Mutating an antibody Fv against ribosomal silencing factor RsfS

The target was ribosomal silencing factor RsfS from a Clostridiales bacterium: MTTKQIAKTALNAVLDRKAADIALLRVTKLTTLADYYIICTGSSNTQLRAISDAVDEALSKKYGLEPKSVEGYRSASWILQDYGSVIVHIFKDDARQFYDLERLWADAQKLDVEAFLASTDAEEEDADA

The starting Fv, with heavy (H:) and light (L:) chains each numbered sequentially and target residues left unprefixed, was: VH: QVQLVQSGAEVKKPGASVKVSCKASGYTFTGYLINWVRQATGQGLEWMGGMNPSNGKTGYAQKFQGRVTMTTNTAISTAYMELSSLRSEDTAVYYCVRQRIPLYSSDGGGYLDPWGQGTLVTVSS VL: QSVLTQPPSASGTPGQRVTISCSGSSSNIGYTDVSWYQQLPGTAPKLLIYSDNKRASGVPDRFSGSKSGTSASLAIGGLQSEDEADYYCAAGDSSSFLLKVFGGGTRLTVL

Folding the sequences together gives this model.
Amino acid sequence: MTTKQIAKTALNAVLDRKAADIALLRVTKLTTLADYYIICTGSSNTQLRAISDAVDEALSKKYGLEPKSVEGYRSASWILQDYGSVIVHIFKDDARQFYDLERLWADAQKLDVEAFLASTDAEEEDADA
Amino acid sequence: QVQLVQSGAEVKKPGASVKVSCKASGYTFTGYLINWVRQATGQGLEWMGGMNPSNGKTGYAQKFQGRVTMTTNTAISTAYMELSSLRSEDTAVYYCVRQRIPLYSSDGGGYLDPWGQGTLVTVSS
Amino acid sequence: QSVLTQPPSASGTPGQRVTISCSGSSSNIGYTDVSWYQQLPGTAPKLLIYSDNKRASGVPDRFSGSKSGTSASLAIGGLQSEDEADYYCAAGDSSSFLLKVFGGGTRLTVL
Repeated sequence: MTTKQIAKTALNAVLDRKAADIALLRVTKLTTLADYYIICTGSSNTQLRAISDAVDEALSKKYGLEPKSVEGYRSASWILQDYGSVIVHIFKDDARQFYDLERLWADAQKLDVEAFLASTDAEEEDADA
Repeated sequence: QVQLVQSGAEVKKPGASVKVSCKASGYTFTGYLINWVRQATGQGLEWMGGMNPSNGKTGYAQKFQGRVTMTTNTAISTAYMELSSLRSEDTAVYYCVRQRIPLYSSDGGGYLDPWGQGTLVTVSS
Repeated sequence: QSVLTQPPSASGTPGQRVTISCSGSSSNIGYTDVSWYQQLPGTAPKLLIYSDNKRASGVPDRFSGSKSGTSASLAIGGLQSEDEADYYCAAGDSSSFLLKVFGGGTRLTVL
């Protein structure tokens, strides 16, 4: 599977669980740790865990892919779910505004979620690390 | 390398205010959180609050809500903590300390490194 | 007083192994990572252990951390005279994503 396929599957899972304010960032030129950041908001600790579980289930079922780590799952004010090339960030709104991840990567390419999901699964050539 | 250098010791009377500065160097100031922790003489560590220099957002311990204000001047990579309505029990060493944000690493955040050298604030009549 | 409970003192002789306990609850140690700090007399605290059991850069491997349930432990093997210091555990808390809670500190004496 490609990094884009992983990101699409994760995005569909967060959408299915009605996550709010979904942002997709391409960070390839800014860090060697990942290619995509998916940032979204849940309304409660319970919804954050449900979003995390849905991402985990979707990637496990479709690709047999398990996360390298999941951080913050129990307290569920910010869950960081690391798949290597794709990192999923699930926030409560107060934590999202406080940490302001999108401001830290203001130079990242912000992708249109609907266009990304509709695009082909092939990785597009880009200046990468 | 990464350093937090704080302003010098202060002597204050009860009811006054104190403002402690913390100048950061050796890293991107707006990419990390700043926390303030105090330690009364011979006592343990007490978290006062934290702030995000990139947007000015803060969170304070309930004990200090209404008396503490944490601010920054990002142009000079400096954080400030102001404590008002001082009492004798506010006599302590005040530390600024950097906190890593998890998004730079998958090993989690929440630990405090490095610490400033501390600023002794003495409140006496 | 302190949210996390540590013994107020510990002691050992050079070369001995000493452990320092840190007891909390399901809302702090049970939910968040534990970190440990060393404070030498007259100095600021210094990070020793983060993420329950990972050593900070430059920390000798004779320092190790562990966590089980709502309790954490710092072990210092091959005790040396320069290890004489105060040691603090810390964690977050489930009530607030920013809150830090500390142990009361343990004064380690090297005899």

All structures and binding changes described here were predicted by computation, and none was observed in an experiment.

Introducing L:F97I into the binder decreased its predicted affinity for the target. In the parent, the best design so far, this CDR-L3 phenylalanine lay against D94, A95, F98 and Y99 on a target helix. The mutant yielded no reliable model of the complex, so its contacts could not be read, but a branched aliphatic side chain may be a poor substitute for a flat ring beside two aromatics.

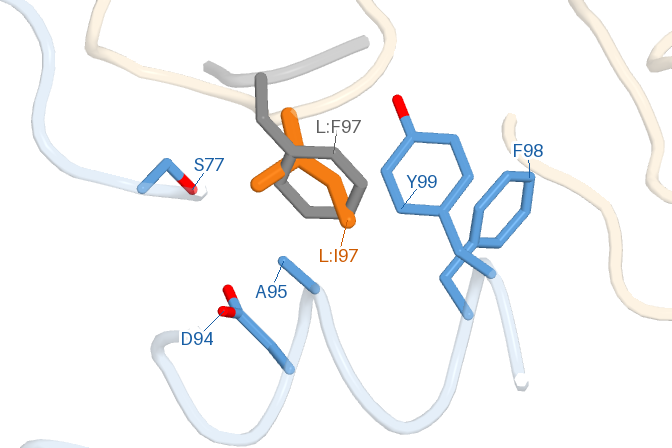
L:F97I is shown near S77, D94, A95, F98 and Y99, with the old side chain gray, the new one orange and the target's residues blue. These views use one predicted model apiece and draw its polar contacts as dashes; the text goes by what most predictions agree on, which may be fewer bonds.

The predicted affinity conferred by H:S54H roughly equaled that of the parent. The CDR-H2 serine had a backbone hydrogen bond to R103, whereas histidine rested against R103 and L104 and hydrogen-bonded to the L104 backbone. Elsewhere, H:Y104 reached W105 and L:F97 reached S77. Additional contacts did not amount to an advantage, and the serine stayed.

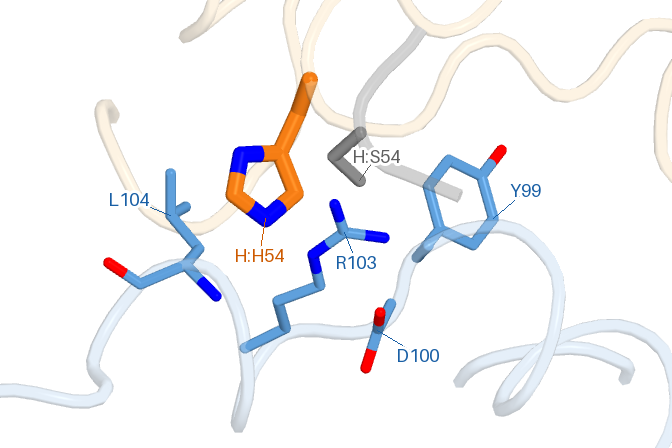
H:S54H is shown with Y99, D100, R103 and L104.

Given L:F97W, the model expected diminished binding. As with isoleucine, the complex could not be modelled with confidence. Tryptophan kept the aromatic character, so its bulk or shape may have been unsuited to the space phenylalanine occupied beside F98 and Y99.

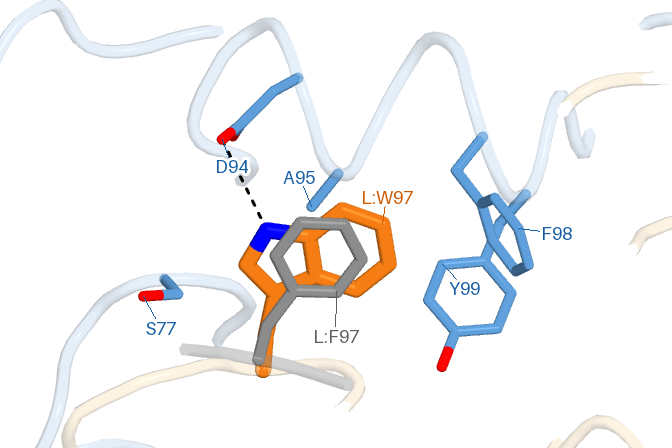
L:F97W is shown with S77, D94, A95, F98 and Y99.

Under H:L33K, the predicted affinity moved downward. The CDR-H1 leucine had made hydrophobic contact with F98 and Y99, and the lysine variant gave no dependable binding arrangement. A plausible reason is the cost of pulling a charged group out of water and placing it against a largely nonpolar patch.

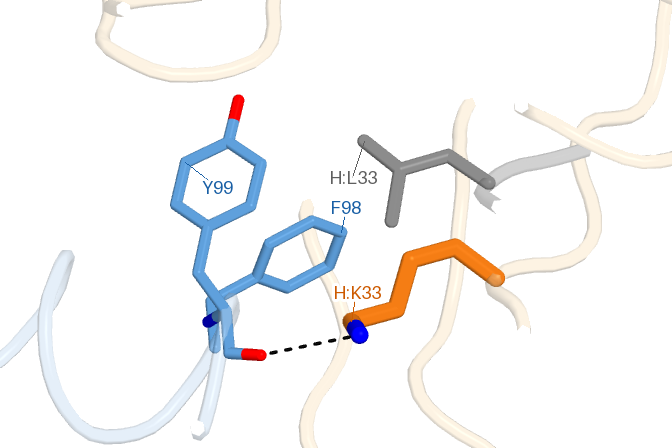
H:L33K is shown with F98 and Y99.

The L:Y31D variant was predicted to bind the target far better and became the parent. Tyrosine in CDR-L1 had leaned on the target loop at R74 and S75. Aspartate kept those contacts and added a salt bridge to R74, suggesting that this loop suited an opposite charge better than a large ring. In CDR-H3, H:Y104 also gained a hydrogen bond to T31 and contact with L33 and I87, so the benefit may not have been purely local.

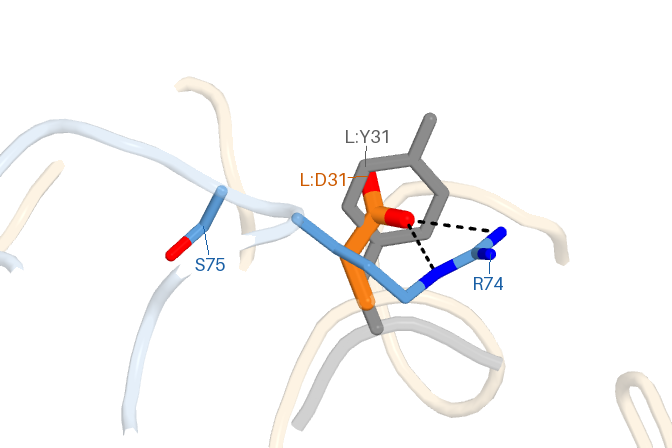
L:Y31D is shown with R74 and S75.

Introducing H:G31A, H:S105L and L:S94A together lowered the predicted affinity. H:S105, in CDR-H3, had hydrogen-bonded to S69 and D82 on the target's strands; leucine, which has no hydroxyl, lay against E71 instead. H:A31 lost the glycine's faint contact with L104, and L:A94 only grazed S75, where serine had packed. H:Y104 also let go of T31 and I87, and L:G30 lost its backbone hydrogen bond to R74. Losing the polar anchor at H:S105 was a plausible cause, but no single mutation could be blamed.

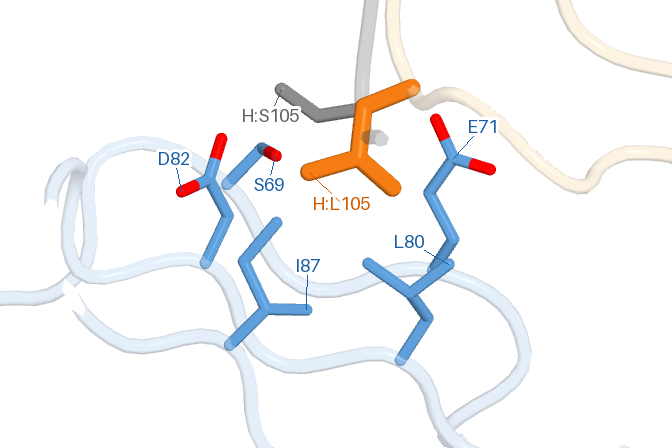
H:S105L is shown with S69, E71, L80, D82 and I87.

The affinity computed for H:K57S trailed that of the parent. Both lysine and serine at this CDR-H2 position touched F98, although lysine's long carbon chain can cover more of a ring. The clearer change was remote, as H:Y104 lost its contacts with T31 and I87. The local contacts alone did not explain the decline.

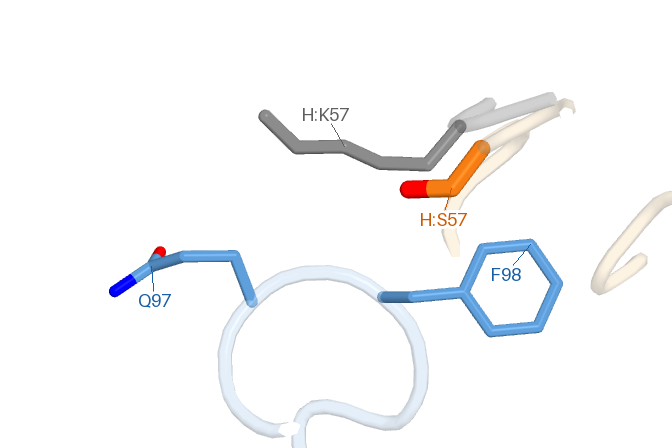
H:K57S is shown with Q97 and F98.

Given H:S105R, the model expected weaker binding. Arginine might seem a natural partner for E71 and D82, yet it only brushed them and L33, and the serine's hydrogen bonds to S69 and D82 disappeared. L:F97 gained a backbone hydrogen bond to Y99, while H:Y104 lost its bond to T31 and L:D31 came away from S75. Taken with the leucine variant, this suggested a site suited to a small polar side chain.

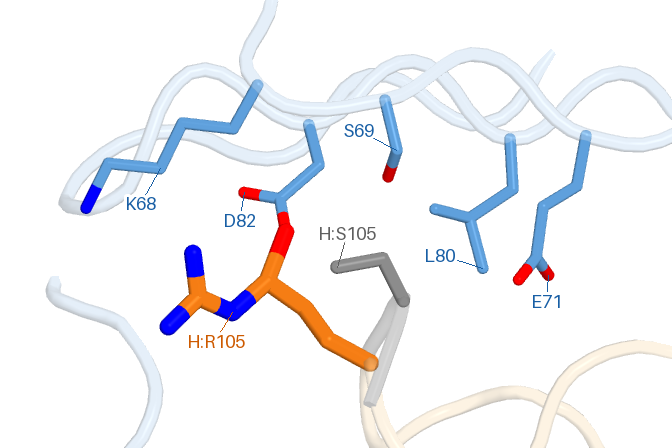
H:S105R is shown with K68, S69, E71, L80 and D82.

Under L:F97V, the modelled affinity fell. Valine still touched D94, A95 and F98, but had a backbone hydrogen bond to Y99 in place of packing against it. The bond between the L:G30 backbone and R74 was lost too. With isoleucine and tryptophan also disfavored, phenylalanine appeared to offer a particular match of size and shape.

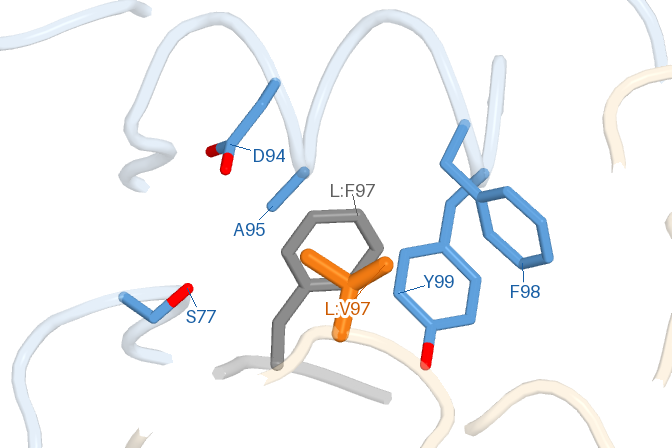
L:F97V is shown with S77, D94, A95, F98 and Y99.

The variant combining H:G31E, H:Y104S and L:G30N was predicted to bind better, and all three mutations passed into the new parent. H:E31 packed against L104, which glycine had scarcely reached. H:S104 gave up the tyrosine's hydrogen bond to T31 and its packing with L33, Y37 and I87, making only light contact with L33, L80, D82 and I87. L:N30 preserved the backbone hydrogen bond to R74. The contacts offered no clear account of the gain, and this round could not apportion it among the mutations.

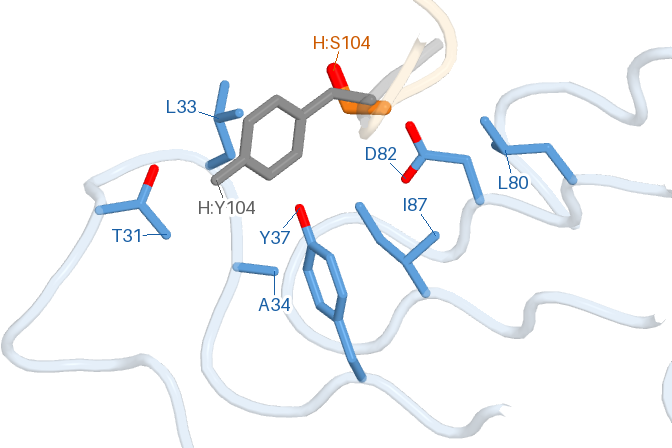
H:Y104S is shown with T31, L33, A34, Y37, L80, D82 and I87.

Introducing H:K57E, H:I101L and L:L98F decreased the predicted affinity. H:E57 kept contact with F98 but not with Q97, which lysine reached in this parent. In CDR-H3, H:L101 met W78 and Y99 just as isoleucine had. In CDR-L3, H:L101's light-chain companion L:F98 made no lasting contact, whereas leucine had rested on the target's F98. Poorer coverage of the Q97 and F98 patch may have been responsible, though the mutations were not separated.

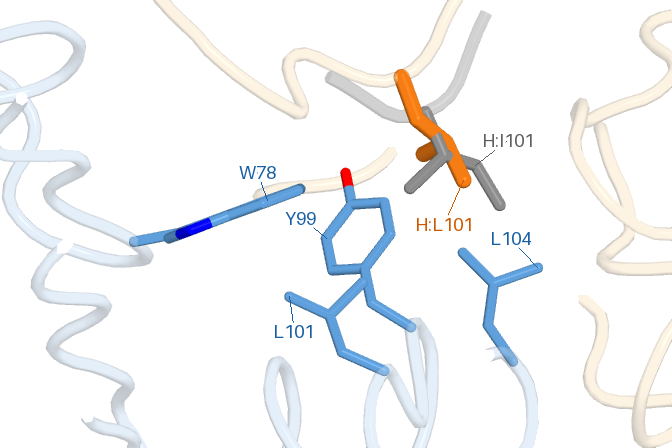
H:I101L is shown with W78, Y99, L101 and L104.

The predicted affinity conferred by L:L98I about matched that of the parent. Isoleucine lay against the target's F98 as leucine had, suggesting that either aliphatic shape could serve. Leucine was retained.

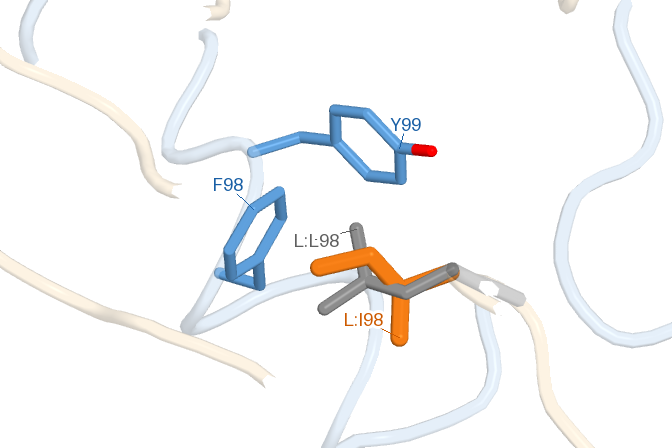
L:L98I is shown with F98 and Y99.

Given H:N52V, H:N55H and H:S104Y, the model expected greatly diminished binding. The CDR-H2 asparagines had hydrogen-bonded to the target's backbone, H:N52 at F98 and Y99 and H:N55 at Q97 and F98. Valine could only pack against F98, while histidine shifted its bonds to F98 and Y99 and touched D100 and R103. The restored H:Y104 lay against L33 and W105.

Around them, H:R100 gained a salt bridge to E71 and L:N30 a hydrogen bond to R74, but H:S54 and H:S105 lost backbone bonds to R103 and D82, and H:K57 left Q97. Disruption of the asparagine network was a reasonable explanation, although the returning tyrosine may have contributed.

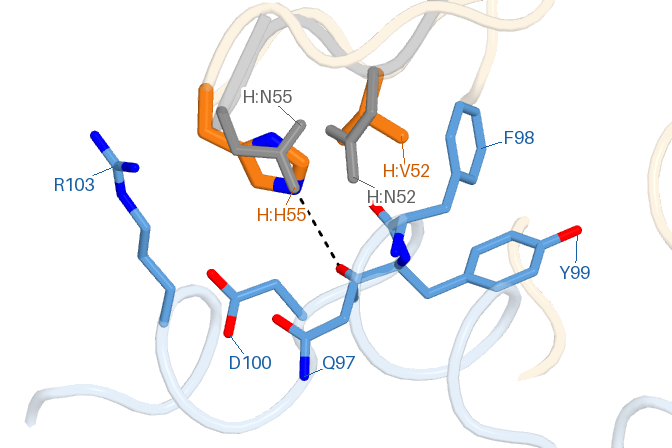
H:N55H and H:N52V are shown with Q97, F98, Y99, D100 and R103.

Under the reversion H:E31G, the predicted affinity hardly moved, and the parent kept its glutamate. Contact with L104 became faint again, apparently at little cost. The earlier gain from three mutations therefore probably owed more to H:Y104S, L:G30N or both.

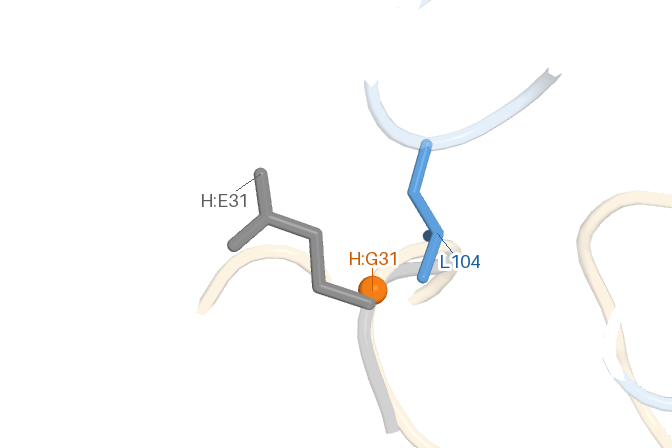
H:E31G is shown with L104.

The H:G109F variant was predicted to bind better and replaced the parent. This CDR-H3 glycine had made no persistent contact, whereas phenylalanine settled against E71, W78 and L80 on the target's strands. The ring probably helped by covering available hydrophobic surface on W78 and L80.

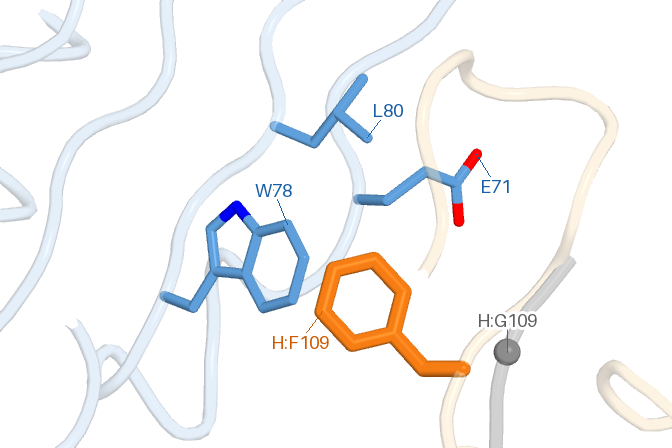
H:G109F is shown with E71, W78 and L80.

The best design overall carried H:G31E, H:Y104S, H:G109F, L:G30N and L:Y31D. It was predicted to bind far better than the starting Fv, with a confidently modelled interface.

Its sequence was: VH: QVQLVQSGAEVKKPGASVKVSCKASGYTFTEYLINWVRQATGQGLEWMGGMNPSNGKTGYAQKFQGRVTMTTNTAISTAYMELSSLRSEDTAVYYCVRQRIPLSSSDGFGYLDPWGQGTLVTVSS VL: QSVLTQPPSASGTPGQRVTISCSGSSSNINDTDVSWYQQLPGTAPKLLIYSDNKRASGVPDRFSGSKSGTSASLAIGGLQSEDEADYYCAAGDSSSFLLKVFGGGTRLTVL

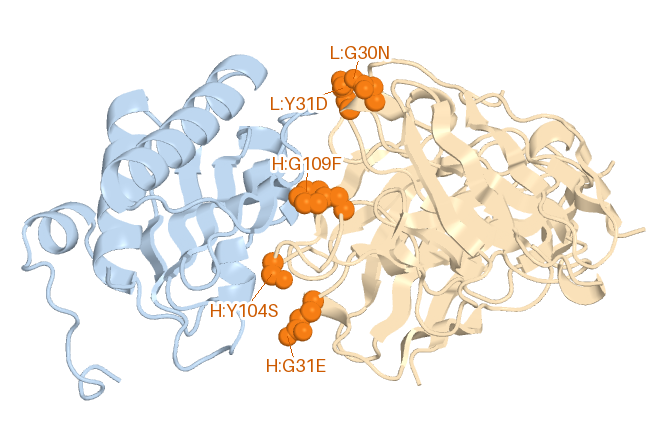
The whole final complex is shown with the target pale blue, the binder pale orange and the side chains that differ from the start as orange spheres.

The predictions favored a binder that surrounded the target's F98 and Y99 with well-fitted nonpolar side chains: phenylalanine at L:97, leucine at H:33, and leucine or isoleucine at L:98. The long lysine at H:57 was preferred beside them, and the asparagines at H:52 and H:55 appeared worth keeping for their bonds to the target's backbone. On the strands, the models favored phenylalanine at H:109 against W78 and L80, with H:I101 and H:P102 also covering W78, and a small serine at H:105 for S69 and D82. Near R74 they strongly favored aspartate at L:31, although its salt bridge was not evident in the final model. H:S104 and L:N30 had support only in combination, while H:31 and H:54 showed some tolerance.

The predictions argued against lysine at H:33, reshaping L:F97, enlarging H:S105 and replacing both CDR-H2 asparagines. They also cautioned against judging a mutation by added contacts alone, since those did not always bring better computed binding.